Biochemist: Let's start with the surface the binder covers. The target is a peptidylprolyl isomerase, an enzyme that helps proline peptide bonds flip between their two forms. The nanobody sits over a pocket lined with aromatic side chains and on the loops around its rim.
Target sequence: MGVHVETIAPGDGRTFPKRGQTCVVHYTGMLEDGKKFDSSRDRNKPFKFVMGKQEVIRGWEEGVAQMSVGQRAKMTISPDYAYGSTGHPGIIPPNATLIFDVELMKLE
Starting nanobody sequence: QVQLQESGGGLVQPGGSLRLSCAASGRTISTYAVSWFRQAPGKEREFVATARKGDRPPFYADSVQGRFTVSRDNAKNTVYLQMNSLKPEDTAVYYCAIHRRADTYVGAFYWGQGTQVTVSS

Predicted complex (target, then binder):
């Protein structure tokens, strides 16, 4: 399966994350039933990660790499690109499909 | 980088007890959730228990509830899994893991190398 990226609002269409760049995003993560499990917007602080360093789940590395700066998108991530059969105990059940609303604000 | 090293595994009879240790170096783990997983031969890795952040109660898989207890010793930068009333089906390699990014639930897990537990007569 993998990650499916569905545009909510377009980005610049030309500035995409490269390996080694820091991605600055806002996101909300939900289970398939809509239950929120995480949000940088609730913390009022953008989340930063370095592309290609395996800091985040595979679906994020592949999904955000398809986004251009300024884009807001819905990423639907199959379990094998997320936490698989192990889940994230107490928060994400085993074999869960995850849905993220992600905005790529800038690259640093 | 953080390194996780499990220890305390071994051979034990059914009904016996073992205490596993997950010692961390390179980073303080007191602000992280630390989870135990296990993998039996031919099976997928499965969740066992979580020592949650702060004073939050631990969380256990149904199959070990009431038999296993997770705890932490922040002074030793170590998390423990006390395993009582062991059964042959508890035979597995036991791993500890933390999030690479403690600030989010999108972070990849960072795994230790594992310790073998064998429960047999």
């Amino acid at each position: 399966m993998g990650v499916h990226v569905e545009t909510i609002a377009p980005g610049d269409g030309r500035t995409f994350p490269k390996r080694g760049q820091t991605c600055v995003v806002h996101y909300t993560g939900m289970l398939e039933d809509g239950k929120k499990f995480d949000s940088s917007r609730d913390r009022n602080k953008p989340f930063k990660f370095v592309m290609g360093k395996q800091e985040v789940i595979r679906g994020w590395e592949e999904g955000v790499a398809q986004m251009s700066v300024g884009q807001r998108a819905k990423m639907t991530i199959s379990p094998d690109y997320a936490y698989g059969s192990t889940g994230h105990p107490g928060i994400i059940p085993p074999n869960a499909t995850l849905i993220f609303d992600v905005e790529l604000m800038k690259l640093e | 980088q953080v390194q996780l090293q499990e220890s305390g595994g071994g051979l034990v009879q059914p009904g016996g007890s073992l205490r596993l240790s997950c010692a961390a170096s390179g980073r303080t783990i007191s602000t992280y959730a630390v989870s135990w997983f296990r993998q039996a031969p031919g099976k997928e890795r499965e969740f066992v228990a979580t020592a949650r952040k702060g004073d939050r109660p631990p969380f256990y898989a149904d199959s070990v509830q009431g038999r296993f207890t997770v705890s932490r010793d922040n002074a030793k930068n170590t998390v423990y899994l006390q395993m009582n009333s062991l059964k042959p089906e508890d035979t597995a390699v036991y791993y500890c893991a933390i999030h690479r990014r403690a600030d989010t639930y999108v972070g990849a897990f960072y795994w230790g190398q594992g310790t073998q537990v064998t429960v047999s007569s």

Structural biologist: Both chains are numbered straight through, not by an antibody scheme. Most of the contact comes from the binder's long CDR3 loop. Its Val106 sits among the target's Tyr27, Phe47, Trp60 and Phe100, its Arg101 pairs with the target's Glu55, and its Phe109 lies against Tyr83 and His88. Framework residues and CDR2 reach the rim near Pro89. Every structure and every binding outcome we discuss is a computed prediction, not a laboratory measurement.

Biochemist: Take His99→Asp + Phe109→Trp, both in CDR3. His99 hydrogen-bonds to the target's His88 and rests against it, while Phe109 touches Tyr83 and His88. Does the pair affect how the binder binds the target?

Structural biologist: It seems to: predicted binding improves by a large margin, so Asp99 and Trp109 both go into the parent. Asp99 keeps the hydrogen bond to His88. Trp109 still covers Tyr83 and His88, and adds Thr86 and a side-chain hydrogen bond to the backbone of Gly87. A negative charge beside a histidine may be part of the reason, but the pair can't be split into separate credits.

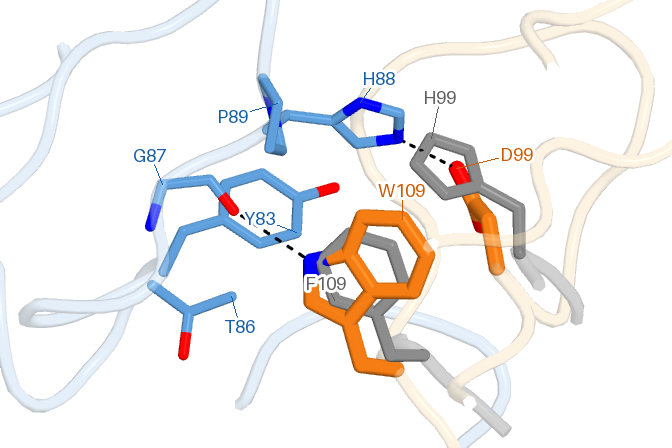
Close-up of His99→Asp and Phe109→Trp, with the old side chains in gray, the new ones in orange, and target residues Tyr83, Thr86, Gly87, His88 and Pro89 in blue. Only one of the repeated predictions is pictured each time, with dashes for its possible hydrogen bonds; the text follows the consensus of the predictions, so the two can differ.

Biochemist: Next, Asp103→Gln + Ala108→Asn, also in CDR3. Asp103 only grazes Arg43 and Phe47 of the target. Ala108 pairs backbone to backbone with Glu55 and touches Val56. Claim: this design is a better binder than the parent. Agree or disagree?

Structural biologist: Disagree; it is predicted to bind worse, and the parent stands. Gln103 keeps only a light touch on Arg43. Asn108 holds the backbone pairing and adds side-chain hydrogen bonds to the backbone of Gln54 and Val56, and Trp109 picks up Pro89. On paper that looks like a gain, so the contacts don't explain the result.

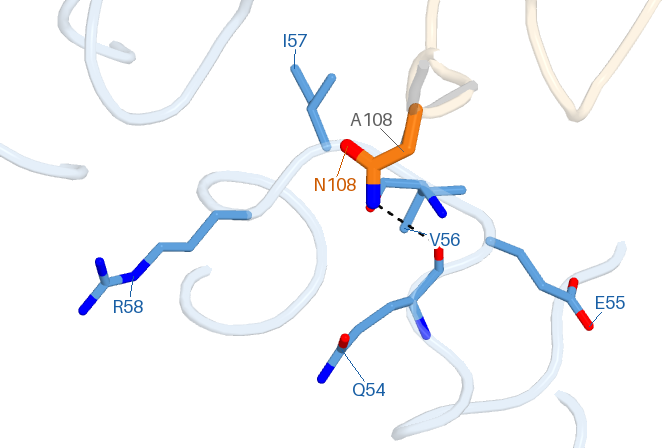
Close-up of Ala108→Asn with target residues Gln54, Glu55, Val56, Ile57 and Arg58.

Biochemist: Then Arg56→Ile in CDR2 + Arg100→Asp in CDR3. Arg56 has slight contact with the target's Ile91. The side chain of Arg100 hydrogen-bonds to the backbone of Lys53 and Gln54. Would this hurt how the binder sticks to the target?

Structural biologist: Yes, it's predicted to hurt, and the parent is unchanged. Neither new residue holds a lasting contact. Nearby, Arg101 no longer lies against Glu55, and Ala108 leaves Val56, though Trp109 gains Pro89. Aspartate is much shorter than arginine, so it probably can't span the same gap, but the share owed to each replacement is unknown.

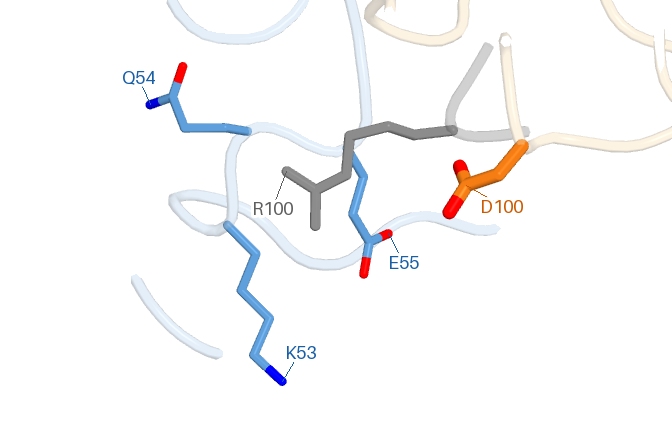
Close-up of Arg100→Asp with target residues Lys53, Gln54 and Glu55.

Biochemist: Now Gly107→Lys + Trp109→Leu. Gly107 gives a backbone hydrogen bond to the target's Tyr83. Trp109 covers Tyr83, Thr86 and His88 and bonds to the backbone of Gly87. Does this change binding?

Structural biologist: It seems to: predicted binding weakens severely, and the parent stays. The model can't settle on how this design would sit, so there are no new contacts to read. Losing the aromatic ring at 109 while adding a long charged chain at 107 could each contribute, and this design doesn't separate them.

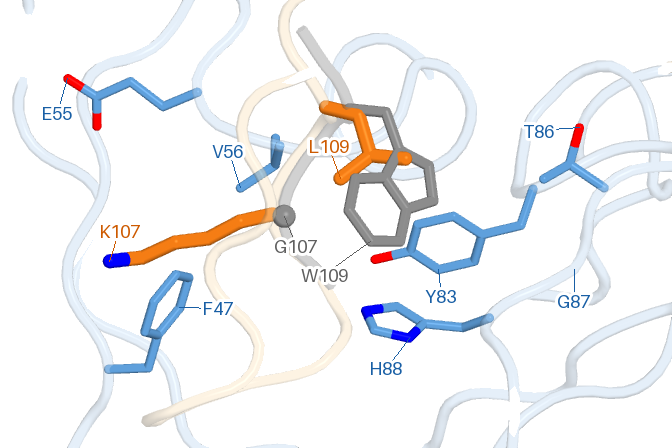
Close-up of Gly107→Lys and Trp109→Leu with target residues Phe47, Glu55, Val56, Tyr83, Thr86, Gly87 and His88.

Biochemist: Consider Phe59→Leu in CDR2 + Trp109→Phe. Phe59 lies on the target's Pro89 and Gly90, and Trp109 has the contacts we just listed. Claim: this one out-binds the parent. Agree or disagree?

Structural biologist: Agree, it is predicted to bind better. Leu59 and Phe109 are carried forward, beside Asp99. Yet the listed contacts mostly shrink: Leu59 only brushes Pro89 and Gly90, and Phe109 keeps Tyr83 and His88 but gives up Thr86 and the Gly87 bond. Glu44, in the framework, now touches Ser85. That small gain hardly accounts for the improvement, and the two replacements share the credit.

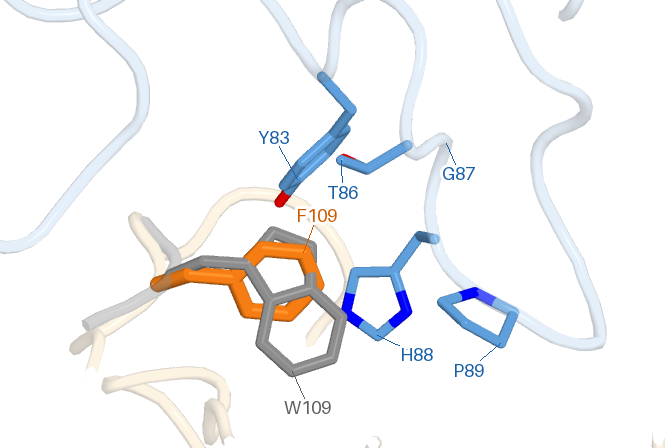
Close-up of Trp109→Phe with target residues Tyr83, Thr86, Gly87, His88 and Pro89.

Biochemist: What about Tyr105→Trp + Phe109→Ser? Tyr105 touches Phe37, Asp38, His88 and Ile91 of the target, and its backbone bonds to Asp38 and Tyr83. Phe109 rests on Tyr83 and His88. Would the pair hurt binding?

Structural biologist: Yes, it's predicted to hurt badly, so the parent remains. Again the model finds no placement it trusts, which leaves no contacts to compare. Serine is small and polar where a ring had been, a likely part of the problem, but the change at 105 came with it.

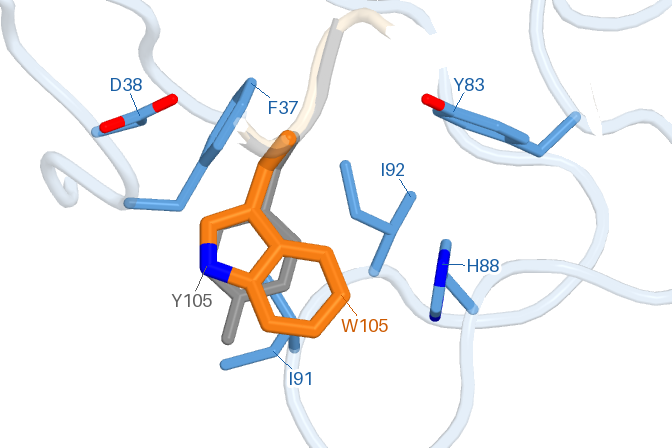
Close-up of Tyr105→Trp with target residues Phe37, Asp38, Tyr83, His88, Ile91 and Ile92.

Biochemist: A single replacement in CDR2: Thr50→Asp. Thr50 has only a faint contact with the target's Pro89. Does it affect binding?

Structural biologist: It seems to: binding is predicted to weaken, and the parent holds. Asp50 actually makes fuller contact with Pro89 than threonine did. The likely cost is that a charged group gives up water to sit against a nonpolar proline, which offers it nothing in return.

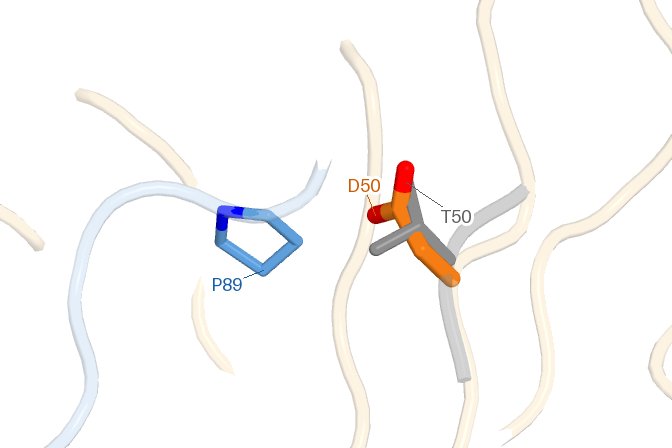
Close-up of Thr50→Asp with target residue Pro89.

Biochemist: Ser35→Asn, in CDR1, faces the same proline. Ser35 also makes only marginal contact with Pro89. Claim: the Asn35 design is a better binder than the parent. Agree or disagree?

Structural biologist: Agree, it's predicted to bind better, and Asn35 joins the parent. Asn35 now rests properly against Pro89. Asparagine is larger than serine and carries no charge, so it can plausibly cover more of the proline without the penalty suggested for aspartate at 50.

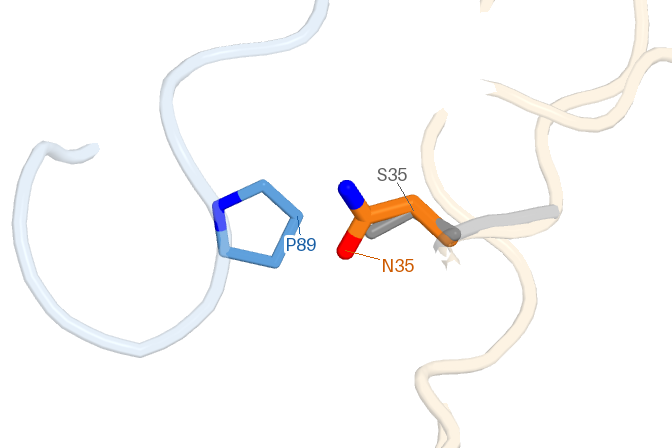
Close-up of Ser35→Asn with target residue Pro89.

Biochemist: Back to CDR3 with Gly107→Trp + Ala108→Arg. Gly107 supplies its backbone bond to Tyr83. Ala108 pairs with the backbone of Glu55 and touches Val56. Would these larger residues hurt?

Structural biologist: Yes, predicted binding gets worse, and the parent stays. Both backbone links survive, and the new side chains spread over Phe47, Phe49, Gln54, Glu55 and Val56. But Arg100 loses its bond to the backbone of Gln54, and Arg101 loses both Phe47 and the backbone of Lys48. The added bulk probably displaces those arginines, though we can't say which replacement matters more.

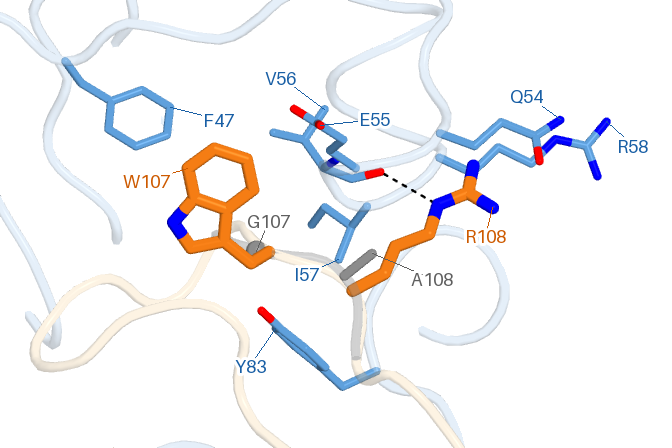
Close-up of Gly107→Trp and Ala108→Arg with target residues Phe47, Gln54, Glu55, Val56, Ile57, Arg58 and Tyr83.

Biochemist: Asp99→Tyr, alone. Asp99 hydrogen-bonds to the target's His88 and rests against it. Does the replacement affect binding?

Structural biologist: It seems to: predicted binding weakens greatly, and the parent keeps Asp99. Tyr99 reaches Tyr83, His88 and Pro89 and bonds to the backbone of Gly87. Meanwhile Phe109 leaves Tyr83, and Glu44 and Arg45 lose their contacts with Ser85. The larger ring seems to crowd out its neighbors.

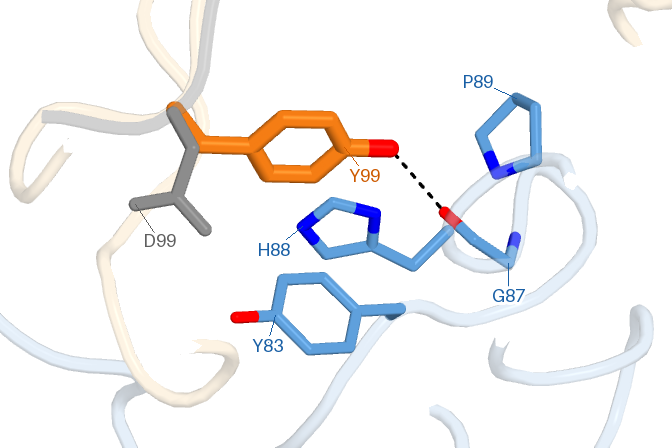
Close-up of Asp99→Tyr with target residues Tyr83, Gly87, His88 and Pro89.

Biochemist: Phe109→Leu, this time by itself. Phe109 touches the target's Tyr83 and His88. Claim: leucine here beats the parent. Agree or disagree?

Structural biologist: Disagree; it is predicted to bind far worse, and Phe109 stays. Leu109 keeps Tyr83 but loses His88, and the Ser85 contacts of Glu44 and Arg45 vanish too. Leucine is greasy but not aromatic, so the site appears to want a flat ring and not just an oily side chain.

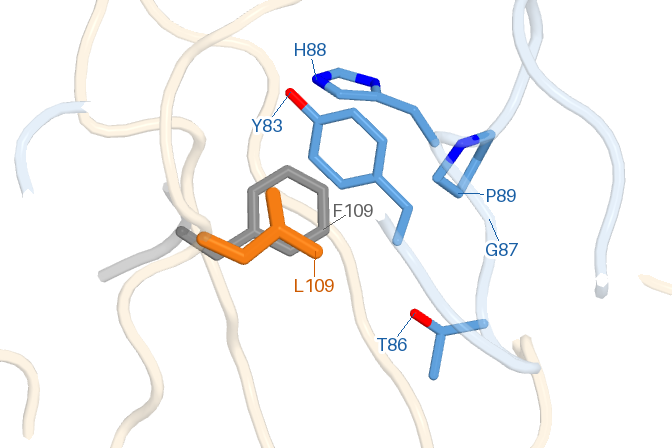
Close-up of Phe109→Leu with target residues Tyr83, Thr86, Gly87, His88 and Pro89.

Biochemist: Arg101→Glu + Tyr105→Met. Arg101 lies on the target's Phe47, bonds to the backbone of Lys48 and forms a salt bridge with Glu55. Tyr105 has the contacts described earlier. Would this hurt?

Structural biologist: Yes, a large loss is predicted, and the parent is kept. Met105 preserves every listed contact of the tyrosine. Glu101 still touches Phe47, but it now sets a negative charge near Glu55, which is also negative. That repulsion is the likelier culprit, though the pairing leaves some doubt.

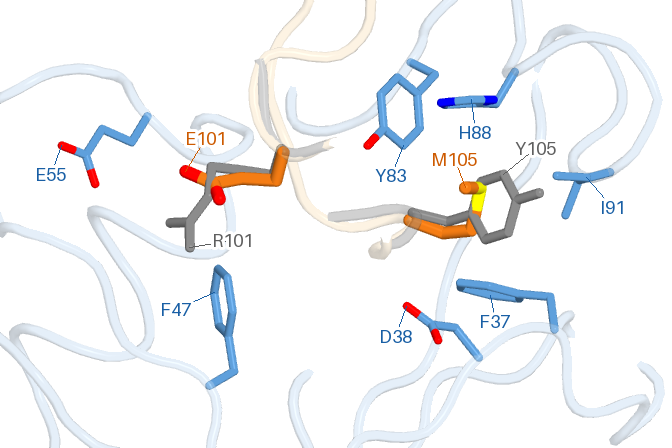
Close-up of Arg101→Glu and Tyr105→Met with target residues Phe37, Asp38, Phe47, Glu55, Tyr83, His88 and Ile91.

Biochemist: Tyr105→Asn + Phe109→Asn. The old residues are the tyrosine over Phe37, Asp38, His88 and Ile91, and the phenylalanine on Tyr83 and His88. Does this pair change binding?

Structural biologist: It seems to: binding is predicted to weaken heavily, so the parent stands. Asn105 gains a side-chain bond to the backbone of Phe37 and keeps its own backbone bonds, but it loses His88. Asn109 retains only a trace of Tyr83, and the Ser85 contacts go as well. Two small polar groups have replaced two aromatic rings, which probably costs more than the new bond returns.

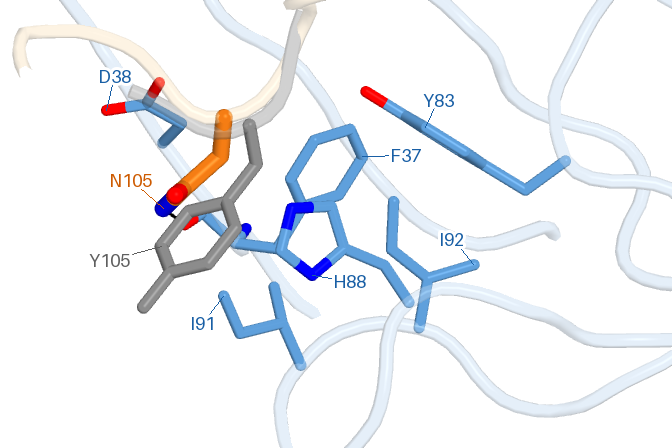
Close-up of Tyr105→Asn with target residues Phe37, Asp38, Tyr83, His88, Ile91 and Ile92.

Biochemist: Leu59→Ile in CDR2 is a subtle one. Leu59 lightly touches Pro89 and Gly90 of the target. Claim: isoleucine makes a better binder than the parent. Agree or disagree?

Structural biologist: Disagree; the prediction is worse binding, and Leu59 remains. Ile59 has no lasting contact with the target. The two side chains are equally oily, so the difference is probably one of shape, since isoleucine branches closer to the backbone.

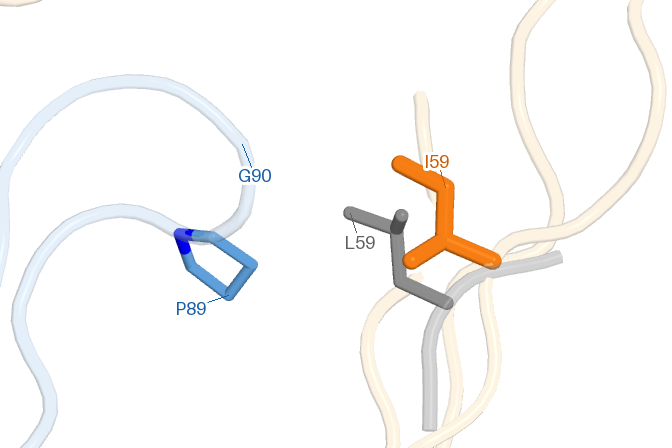
Close-up of Leu59→Ile with target residues Pro89 and Gly90.

Biochemist: Arg101→Gly, on its own. That removes the side chain that touches Phe47, bonds to the backbone of Lys48 and pairs with Glu55. Would it hurt?

Structural biologist: Yes, it's predicted to hurt a great deal, and the parent keeps Arg101. Gly101 makes no lasting contact, and Arg45 also loses its backbone bond to Ser85. With no side chain, there is no positive charge to answer Glu55, which fits the size of the loss.

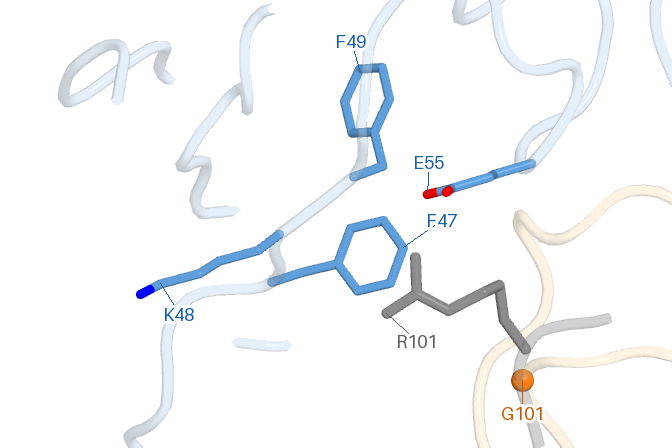
Close-up of Arg101→Gly with target residues Phe47, Lys48, Phe49 and Glu55.

Biochemist: Thr104→Tyr, in the middle of CDR3. Thr104 rests against the target's Phe47. Does the bigger residue affect binding?

Structural biologist: It seems to: predicted binding weakens, and the parent is unchanged. Tyr104 touches Phe47 and also Arg43, but the neighboring Tyr105 loses its backbone bond to Tyr83. The extra size may shift the loop enough to cost that bond.

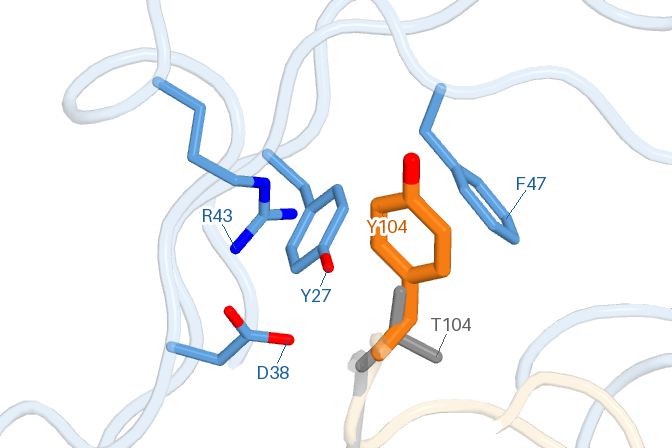
Close-up of Thr104→Tyr with target residues Tyr27, Asp38, Arg43 and Phe47.

Biochemist: Same position, opposite idea: Thr104→Glu puts a negative charge near Arg43, in place of the threonine that rests on Phe47. Claim: it binds better than the parent. Agree or disagree?

Structural biologist: Disagree; it is predicted to bind much worse, and Thr104 stays. Glu104 does form a salt bridge with Arg43 and touches Phe47. As with tyrosine, Tyr105 loses its backbone bond to Tyr83. Both larger residues may disturb the loop, but the contacts don't show why glutamate fares worse than tyrosine.

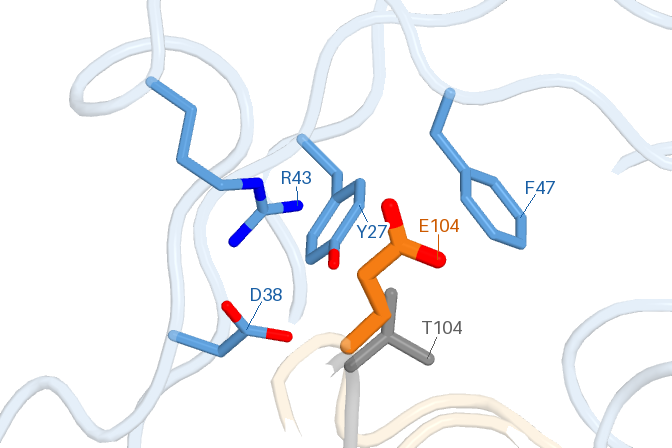
Close-up of Thr104→Glu with target residues Tyr27, Asp38, Arg43 and Phe47.

Biochemist: Phe109→Asn, now without a partner. The phenylalanine touches Tyr83 and His88. Would asparagine hurt?

Structural biologist: Yes, a large drop is predicted, and the parent keeps Phe109. Asn109 still meets Tyr83 but not His88. Asp99 gains a hydrogen bond to Tyr83, while Glu44 and Arg45 lose Ser85. Like leucine, asparagine lacks the ring, and the new bond doesn't make up for it.

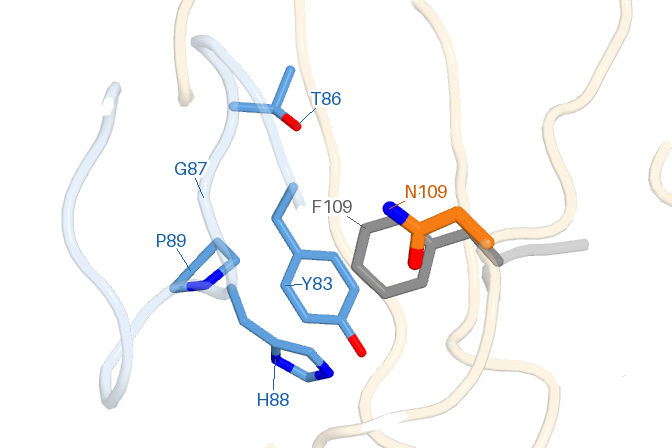
Close-up of Phe109→Asn with target residues Tyr83, Thr86, Gly87, His88 and Pro89.

Biochemist: Val106→Lys. Val106 sits among the target's Tyr27, Phe47, Trp60 and Phe100, and its backbone bonds to Ile57 and Tyr83. Does lysine change binding?

Structural biologist: It seems to: binding is predicted to weaken, and the parent stands. Lys106 keeps all of those contacts and adds a hydrogen bond to Tyr27 and a salt bridge with Asp38, though it also lies near the positive Arg43. Tyr105 loses its backbone bonds to Asp38 and Tyr83, and Thr104 leaves Phe47. Burying a charge among aromatic rings is probably costly.

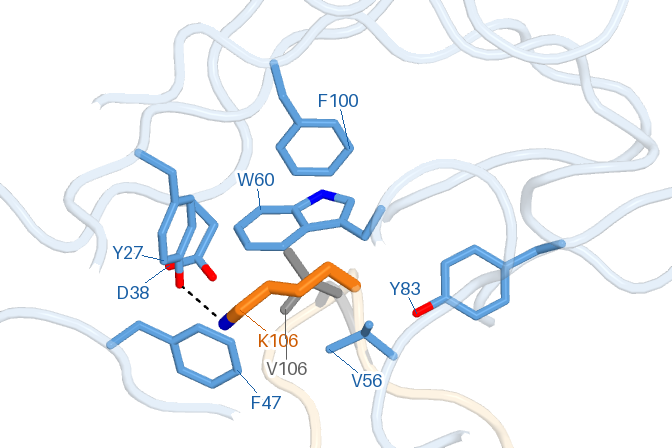
Close-up of Val106→Lys with target residues Tyr27, Asp38, Phe47, Val56, Trp60, Tyr83 and Phe100.

Biochemist: So which design is the overall best, and how does it differ from the start?

Structural biologist: It is the parent that has stood since Asn35 came in. It differs from the start by Ser35→Asn, Phe59→Leu and His99→Asp, with position 109 back to phenylalanine. It is predicted to bind far better than the starting nanobody.
Final nanobody sequence: QVQLQESGGGLVQPGGSLRLSCAASGRTISTYAVNWFRQAPGKEREFVATARKGDRPPLYADSVQGRFTVSRDNAKNTVYLQMNSLKPEDTAVYYCAIDRRADTYVGAFYWGQGTQVTVSS

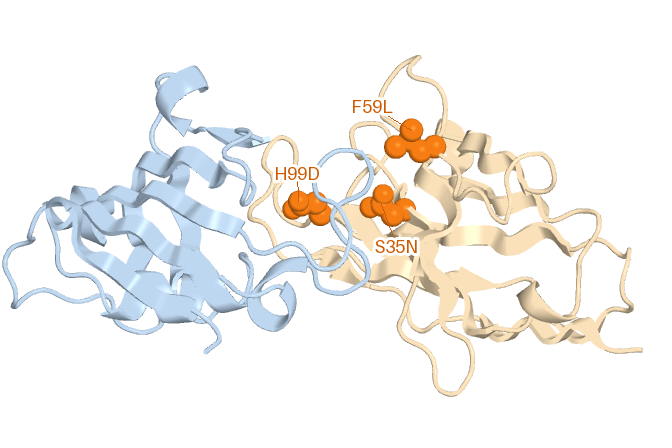
The whole final complex, with the target in pale blue, the binder in pale orange, and the side chains that differ from the start shown as orange spheres.

Biochemist: What does this target want from a binder, then?

Structural biologist: The predictions favor an aromatic ring at 109, against Tyr83 and His88. Phenylalanine and tryptophan both appear in improved designs, while leucine or asparagine alone costs a lot. They favor arginine at 101 to answer Glu55: glycine alone is heavily penalized, and glutamate fails too, though in a pair. At 99, beside His88, aspartate suits better than tyrosine; its advantage over histidine is less certain, because it arrived with another replacement.

In the pocket, position 106 favors a compact, oily valine over a charged lysine. Position 104 favors a small threonine, even when a larger residue finds a new partner. Around Pro89, asparagine at 35 helps, aspartate at 50 hurts, and leucine at 59 beats isoleucine.

Some positions stay open. Tyr105, Arg100, Gly107 and Ala108 were only replaced alongside others, so keeping them is cautious advice, not a proven need. What to avoid is clearer: losing the ring at 109, losing the positive charge at 101, and trusting a new contact without checking what its neighbors lose.